Mutating a minibinder against a CYTH domain-containing protein from Actinomycetes

Target sequence: MLMMDKAGGVQGQSVCPGKYARVERERRFLLAEPPKPSTVTVTRVIADRYLVGTRLRLRRADFSDGRCERKLTQKVPVSRPGGVQGLITNTYLSPTEYDLLASLPAAVLSKTRFSVPPLGVDVFDGPLQGLVLAEAEFTTDEETQSFIPPSECVAEVTDDARFTGDGLSRPLAKSCSGGWLSTGSARSDIKDGALSARHKPQRHEQQSNGADYRSSELLDLAGQGHGATYQSSRD

Starting binder sequence: DDDDDDDEEDLEALRRLLRTIDDPDDRPMRVALFLPRLYTRLAEDGGEDPEEARARVRRLAARAFRLLDELDDD

Predicted structure:
Amino acid sequence: MLMMDKAGGVQGQSVCPGKYARVERERRFLLAEPPKPSTVTVTRVIADRYLVGTRLRLRRADFSDGRCERKLTQKVPVSRPGGVQGLITNTYLSPTEYDLLASLPAAVLSKTRFSVPPLGVDVFDGPLQGLVLAEAEFTTDEETQSFIPPSECVAEVTDDARFTGDGLSRPLAKSCSGGWLSTGSARSDIKDGALSARHKPQRHEQQSNGADYRSSELLDLAGQGHGATYQSSRD
Amino acid sequence: DDDDDDDEEDLEALRRLLRTIDDPDDRPMRVALFLPRLYTRLAEDGGEDPEEARARVRRLAARAFRLLDELDDD
Repeated sequence: MLMMDKAGGVQGQSVCPGKYARVERERRFLLAEPPKPSTVTVTRVIADRYLVGTRLRLRRADFSDGRCERKLTQKVPVSRPGGVQGLITNTYLSPTEYDLLASLPAAVLSKTRFSVPPLGVDVFDGPLQGLVLAEAEFTTDEETQSFIPPSECVAEVTDDARFTGDGLSRPLAKSCSGGWLSTGSARSDIKDGALSARHKPQRHEQQSNGADYRSSELLDLAGQGHGATYQSSRD
Repeated sequence: DDDDDDDEEDLEALRRLLRTIDDPDDRPMRVALFLPRLYTRLAEDGGEDPEEARARVRRLAARAFRLLDELDDD
């Protein structure tokens, strides 16, 4: 077929592919319950800030081994079914860079990600408590299409923008005009740190961060290639 | 069949719930949370085998997302 059924005029890339943008291939599923602990290989606590009015997500991830990862992600979605979500660009951040960007208005999602290969299973906290989403990442269209979801998956939401992180953040963004999700009684308390102790009701037991994994992954990507094989599964 | 009647009751209850939600942007999360609650009711309260309960949840999930799409078109 000379004129392939590709969105955006023959490959979309003729429009404006960024040098560092990559095609994101991901299928997404709902689960009825969190993963069994015996199947989990890695745990990370994730705080996502979806910057209001933008395509940018600021992420902090605290791994169970003590590493901490900070990154800024831009996702440019495509309008086609079948697991190609769009183009993704990641920039890894120092703590200072993260803190500067964290001052911007954002909708905040909190979740714990359990690695249950080939899935990353997100168990959400706070306003989305009870939600369990699983993601699987792929390098080729054939791998994406041939994947058979495990029986724990009860619905596939791959092509449903309402169940992306951005889509799930949209109701929360409506309440963040003051930079604060609808817990109004706690705005000044949160800034003072006294509410930091009470902030633990979100069950973010590993929310305190110490490690800066991100810089080592960037070095691995630049010199050793570790992160390249991992980047799509990291969301 | 009895399962079909129960499925219709569950879906109608979900439809009524979604109609009480003023902001359509809040409906997708309610659908997603309906599924774990359904599973708990089938497996814990009804005593169904977990895999059979998940299979029923999968069947109802497809219909629940269609319902969500119908309401979003309104």

All structures and binding effects here were computed, and only experiments could confirm them.

1. The first design carried Thr40Arg, in binder helix 2, where the threonine had no consistent contact with the target. Our calculations indicated that the mutation disfavored complex formation, so the starting binder remained the parent sequence. The arginine found no lasting partner either, and the binder shifted on the target. The contacts did not explain the loss.

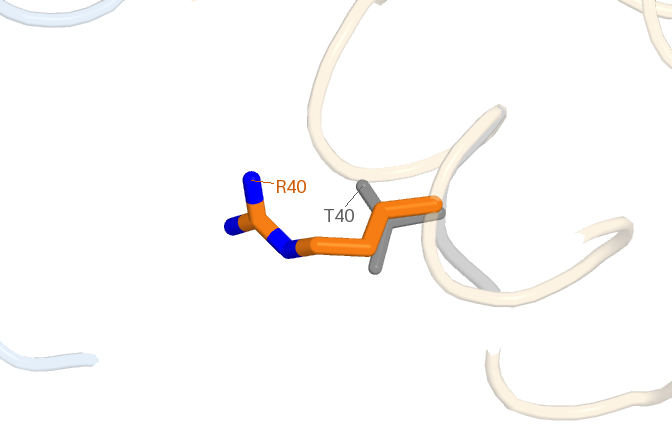
Thr40Arg, with the old side chain in gray and the new one in orange; target residues are blue in these close-ups, but none is near enough to appear here. In every panel, a dashed line is a polar contact in that particular model; the text goes by what most predictions agree on, which may be fewer bonds.

2. Pro36Gln replaced a helix 2 proline that rested against target Ala32. This was likely beneficial for binding, and the design became the parent sequence. Glutamine kept that contact, reached target Gly130 and hydrogen-bonded to its backbone, although binder Ala32 lost touch with target Phe163. The amide probably suited the exposed backbone of this loop, and removing a proline may also have relaxed the helix.

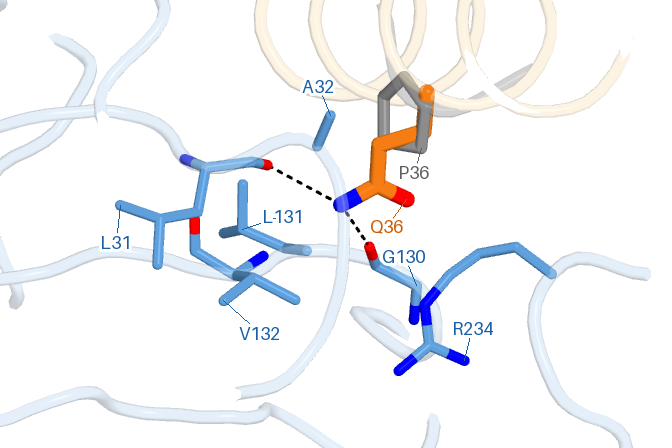
Pro36Gln with target Ala32, Gly130 and Leu131.

3. Pro28Val and Arg58Lys came together. In helix 2, Pro28 had packed against target Arg162 and Phe163; in helix 3, Arg58 had lain on target Val154 and hydrogen-bonded to the backbone of Ser151 and Cys153. The predicted verdict on binding was much worse, and both were dropped. No reliable binding mode emerged. Lysine keeps the charge but may not bridge backbone groups as arginine can, though the valine could equally have been responsible.

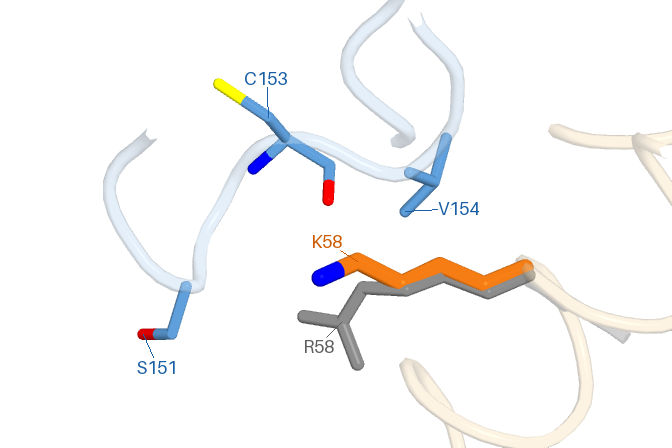
Arg58Lys with target Ser151, Cys153 and Val154.

4. Ala32Trp was paired with Thr40Arg in helix 2, where the alanine touched target Leu30 and the threonine had no regular partner. It seemed from the modelling that affinity ended up far lower, and the parent sequence stood. Tryptophan spread over target Leu30, Leu31, Ala32, Leu131 and Val154, while Arg40 stayed unengaged. The binder moved, losing contacts with target Gly130, Ala155 and Pro171. The ring may have been too bulky, but Thr40Arg had already been unfavorable alone.

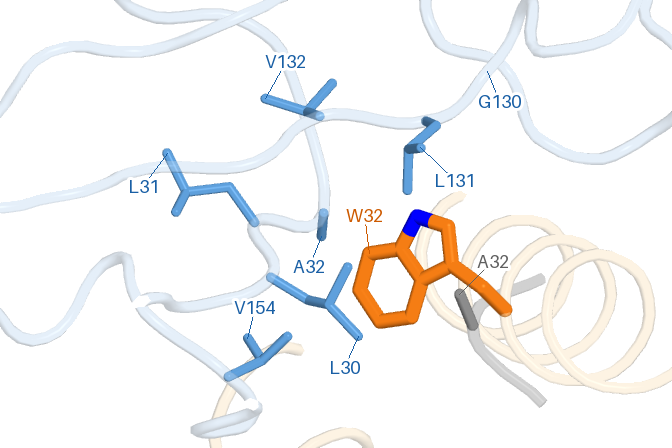
Ala32Trp with target Leu30, Leu31, Ala32, Leu131 and Val154.

5. Gln36Val and Arg54Met removed two polar side chains. Gln36 had touched target Ala32 and hydrogen-bonded to Gly130, while Arg54, in helix 3, had bonded to the backbone of target Ser151 and packed on Glu152 and Val154. The computed consequence was greatly weakened binding, and neither was kept. The binder could not be placed with confidence. Losing hydrogen bond donors at two sites was a plausible cause, though their shares could not be separated.

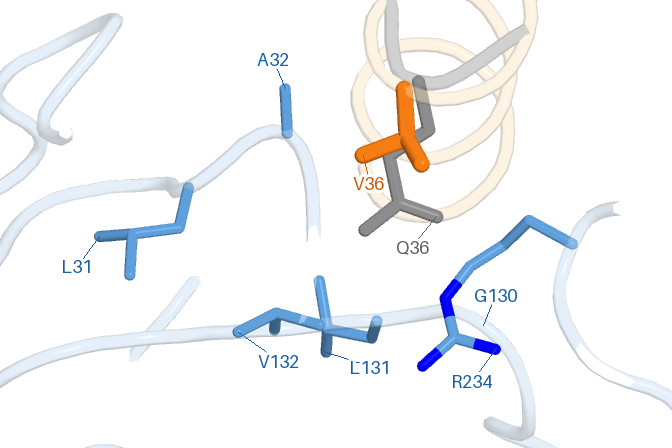
Gln36Val with target Ala32, Gly130 and Leu131.

6. This design combined Gln36His, Phe65Trp and Leu68Asp. Gln36 had bonded to target Gly130; in helix 3, Phe65 had sat on target Leu30, Ala155, Val157 and Phe163, and Leu68 against Arg162. The variant was predicted to be strongly affinity-lowering and was discarded. Its docking was too uncertain to read contacts from. Tryptophan may have crowded the hydrophobic patch, or aspartate given up useful packing, but no mutation was isolated.

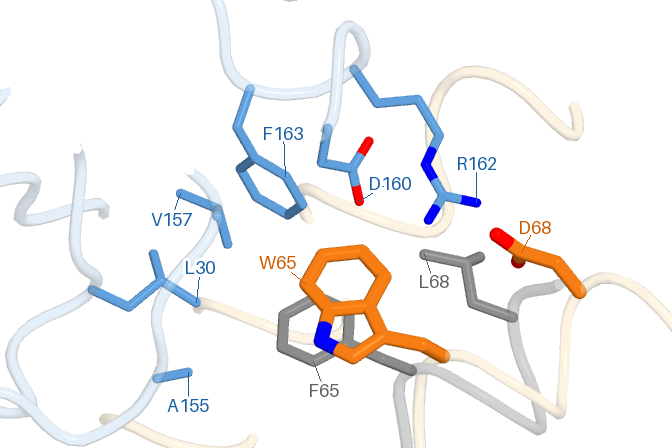
Phe65Trp and Leu68Asp with target Leu30, Val157, Arg162 and Phe163.

7. Leu17Phe changed a helix 1 residue with no persistent target contact, and Asp69Ser a helix 3 residue salt-bridged to target Arg162. Our calculations indicated that the pair disfavored complex formation, so the parent sequence was unchanged. Phe17 reached target Leu219, but Ser69 held nothing. As the binder shifted, its Leu35 took over from Phe65 on target Leu30. The lost salt bridge may have outweighed the new packing.

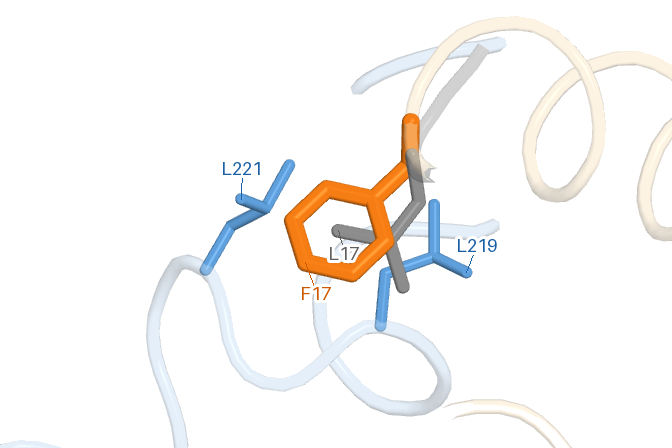
Leu17Phe with target Leu219 and Leu221.

8. Leu35Trp enlarged a helix 2 residue that only grazed target Leu30. Relative to the parent sequence, it was likely very detrimental to binding, and it was not retained. The model gave no trustworthy arrangement of the complex. Presumably the space here could not take an indole without disturbing the interface or the binder's own fold.

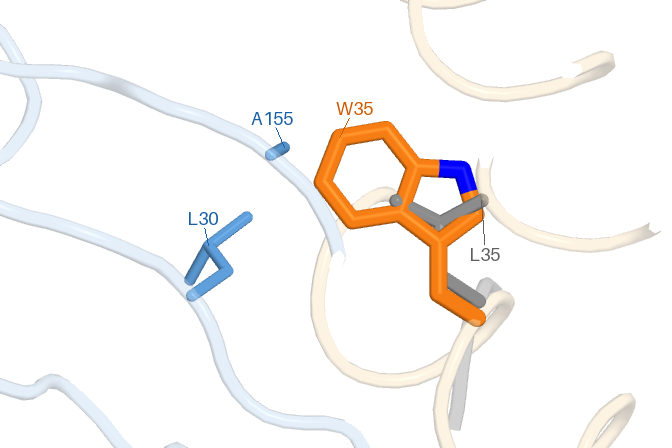
Leu35Trp with target Leu30 and Ala155.

9. Gln36Leu, alone, replaced the glutamine that packed on target Ala32 and Gly130 and bonded to the latter's backbone. The predicted binding verdict was much worse, so glutamine stayed. No dependable pose was found. Leucine is similar in size but cannot satisfy polar backbone groups, suggesting that the amide mattered. That was probably only part of the reason, since the original proline had docked without this bond.

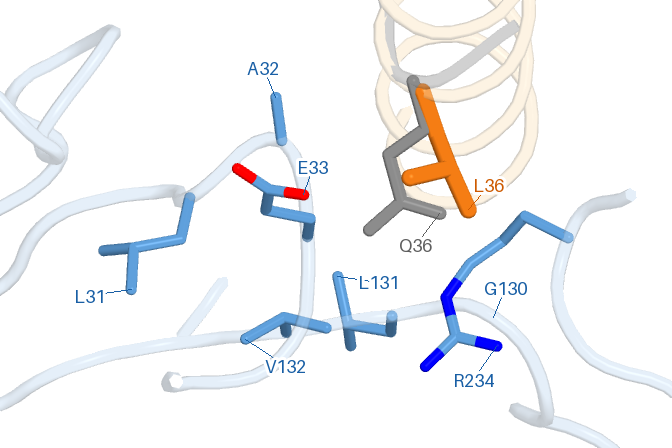
Gln36Leu with target Ala32, Gly130 and Leu131.

10. Thr20Ala and Met29Ala trimmed two side chains. Thr20, in helix 1, had no stable target contact, whereas Met29, in helix 2, packed on target Leu128 and Leu131. It seemed that the pair left predicted affinity higher, and both entered the parent sequence. Ala20 remained unengaged, Ala29 just brushed target Leu128, and binder Leu33 left target Gly130 as the pose adjusted. Lost contacts hardly explained a gain; alanine may have stabilized the helices or allowed better seating.

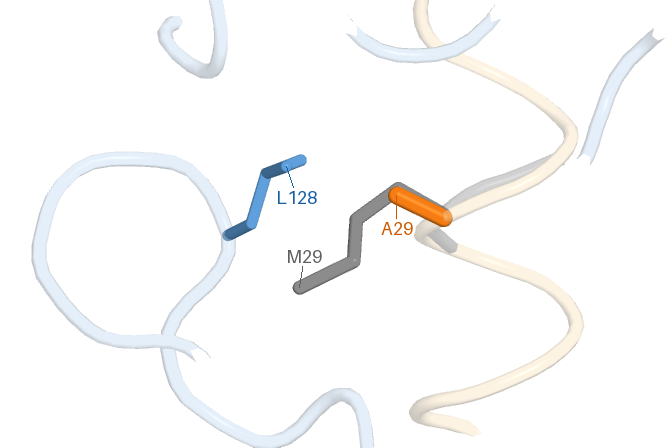
Met29Ala with target Leu128.

11. Asp26Ala altered a helix 2 residue lying on target Pro171, and Phe65Leu the ring covering target Leu30, Ala155, Val157 and Phe163. The modelled consequence was strengthened binding, and both were carried forward. Ala26 still met Pro171, while Leu65 kept only Val157 and Phe163. The binder shifted, bringing its Ala32 onto target Leu131 and its Glu44 away from the like-charged target Glu33, although binder Arg54 lost its hold on Ser151 and Val154. Reduced repulsion may have helped, but neither mutation could be credited alone.

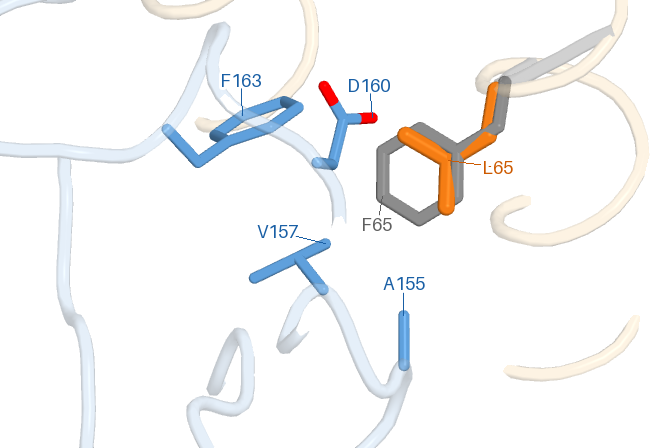
Phe65Leu with target Ala155, Val157 and Phe163.

12. Leu17Gln, Ala32Gly and Thr40Arg were made together. Of the old residues, only Ala32 consistently touched the target, at Leu131. The variant was predicted to be affinity-enhancing and became the parent sequence. Gln17 and Arg40 made no steady contacts, and Gly32 only skimmed target Gly130 and Leu131. However, binder Ala29, Leu33 and Leu35 settled onto target Leu128, Gly130 and Leu30, respectively, while Arg58 lost its bond to target Cys153. Glycine possibly let helix 2 nestle closer. Thr40Arg, unfavorable alone earlier, may simply have been carried along.

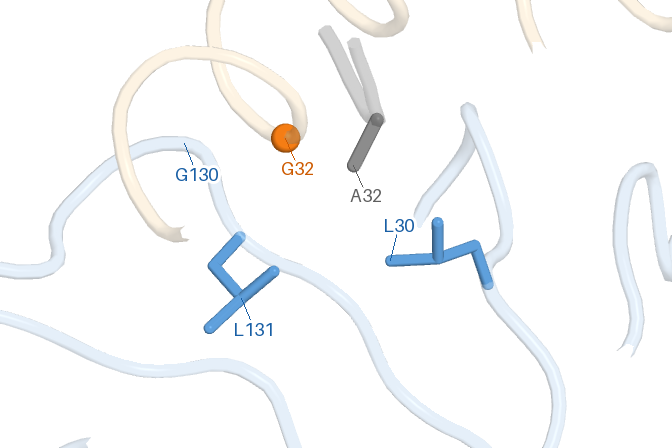
Ala32Gly with target Leu30, Gly130 and Leu131.

13. Gly32Trp, alone, replaced the glycine lying lightly against target Gly130 and Leu131. Our calculations indicated that it strongly disfavored complex formation, and glycine was kept. Tryptophan packed on target Leu30, Leu131, Val132, Leu133 and Phe163 and bonded to the Val132 backbone. Binder Arg54 and Arg58 regained contacts, but Ala29, Leu33 and Leu35 all lost their newly gained packing. As in design 4, the ring apparently displaced helix 2, so an extensively engaged side chain could still cost the whole interface.

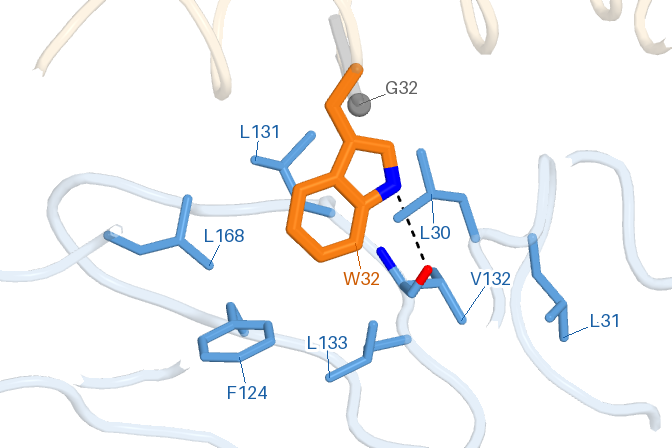
Gly32Trp with target Leu30, Leu131, Val132 and Leu133.

14. Asp22Ile, Asp23Leu and Glu51Val exchanged acids for hydrophobic residues. In the loop before helix 2, Asp22 had no regular target partner and Asp23 formed a salt bridge with target Lys174; Glu51, in helix 3, hydrogen-bonded to target Ser151. The combination was likely highly detrimental to binding and was rejected. The binder adopted a different pose, with none of the new side chains steadily engaged. Removing polar anchors at two separate sites probably let it wander.

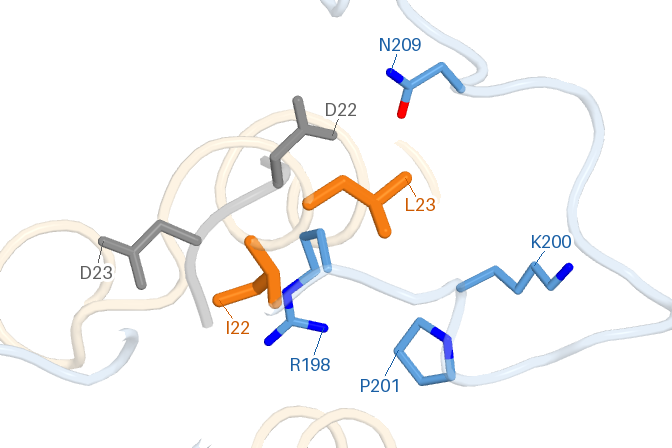
Asp22Ile and Asp23Leu with target Arg198, Lys200 and Pro201.

15. Asp23Phe changed only the loop aspartate paired with target Lys174. The computed verdict was worsened binding, and the parent sequence stayed. Phenylalanine packed against the lysine; binder Arg58 recovered its bond to target Cys153, but binder Leu35 left target Leu30. Nonpolar contact was seemingly a poor substitute for charge pairing at this basic site.

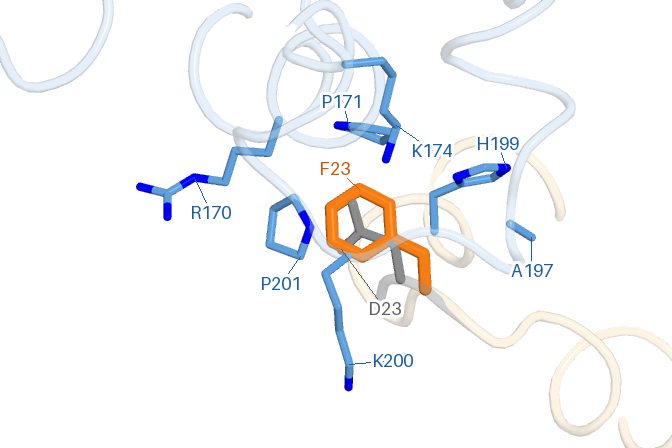
Asp23Phe with target Arg170, Pro171 and Lys174.

16. Ala20Met, Asp25Gln and Leu35Phe were combined. Ala20 had no steady target contact; Asp25, in helix 2, packed on target Arg170 and Pro171 and salt-bridged Lys174; Leu35 touched target Leu30. It seemed that expected affinity was left lower, and none was adopted. Met20 stayed unengaged, and Gln25 kept the packing but only hydrogen-bonded to Lys174. Phe35 extended to target Ala32 and Val154, while binder Arg54 lost its packing on target Ser151. Either the missing charge or the added bulk could have been responsible.

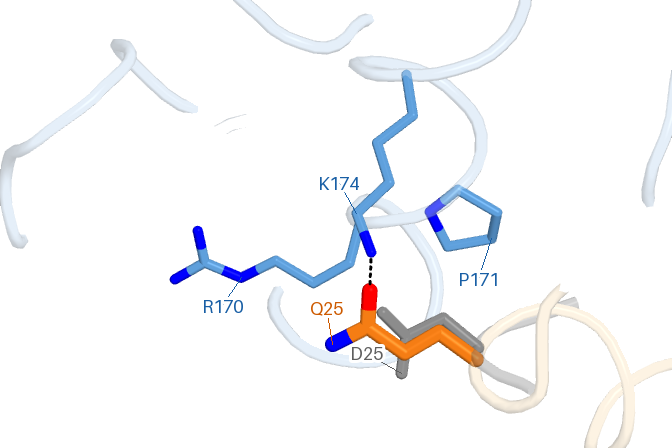
Asp25Gln with target Arg170, Pro171 and Lys174.

Design 12 was the best overall, with a confidently modelled interface and far better predicted binding than the start. It carried Leu17Gln, Thr20Ala, Asp26Ala, Met29Ala, Ala32Gly, Pro36Gln, Thr40Arg and Phe65Leu.

Final binder sequence: DDDDDDDEEDLEALRRQLRAIDDPDARPARVGLFLQRLYRRLAEDGGEDPEEARARVRRLAARALRLLDELDDD

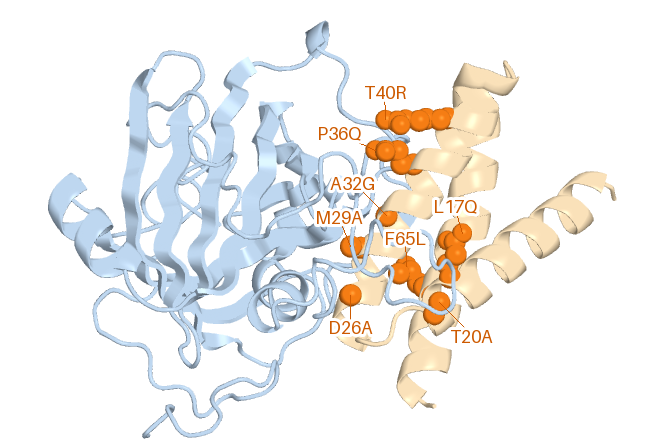
The final complex, with the target in pale blue, the binder in pale orange and side chains that differ from the start as orange spheres.

The predictions favored acidic binder residues facing the target's basic sites: Asp23 and Asp25 for Lys174, and Asp69 and Asp72 for Arg162. Only Asp23 was tested alone. Polar residues held another edge, with binder Glu51 and Arg58 bonding to target Ser151, and Tyr39 and Arg54 engaging target Glu33. At binder position 36, glutamine was preferred over proline and leucine, although in the final model it packed on target Gly130 without the earlier hydrogen bond.

For nonpolar contacts, the models favored modest side chains. Binder Ala26 met target Pro171, and Ala29, Gly32 and Leu33 lay along the target's Leu128 to Leu131 stretch. Binder Leu35 touched target Leu30, Val57 touched Val154, and Pro28, Leu65 and Leu68 gathered around Phe163. The predictions argued against tryptophan at binder positions 32 and 35, and against trading salt bridges or hydrogen bonds for hydrophobic bulk.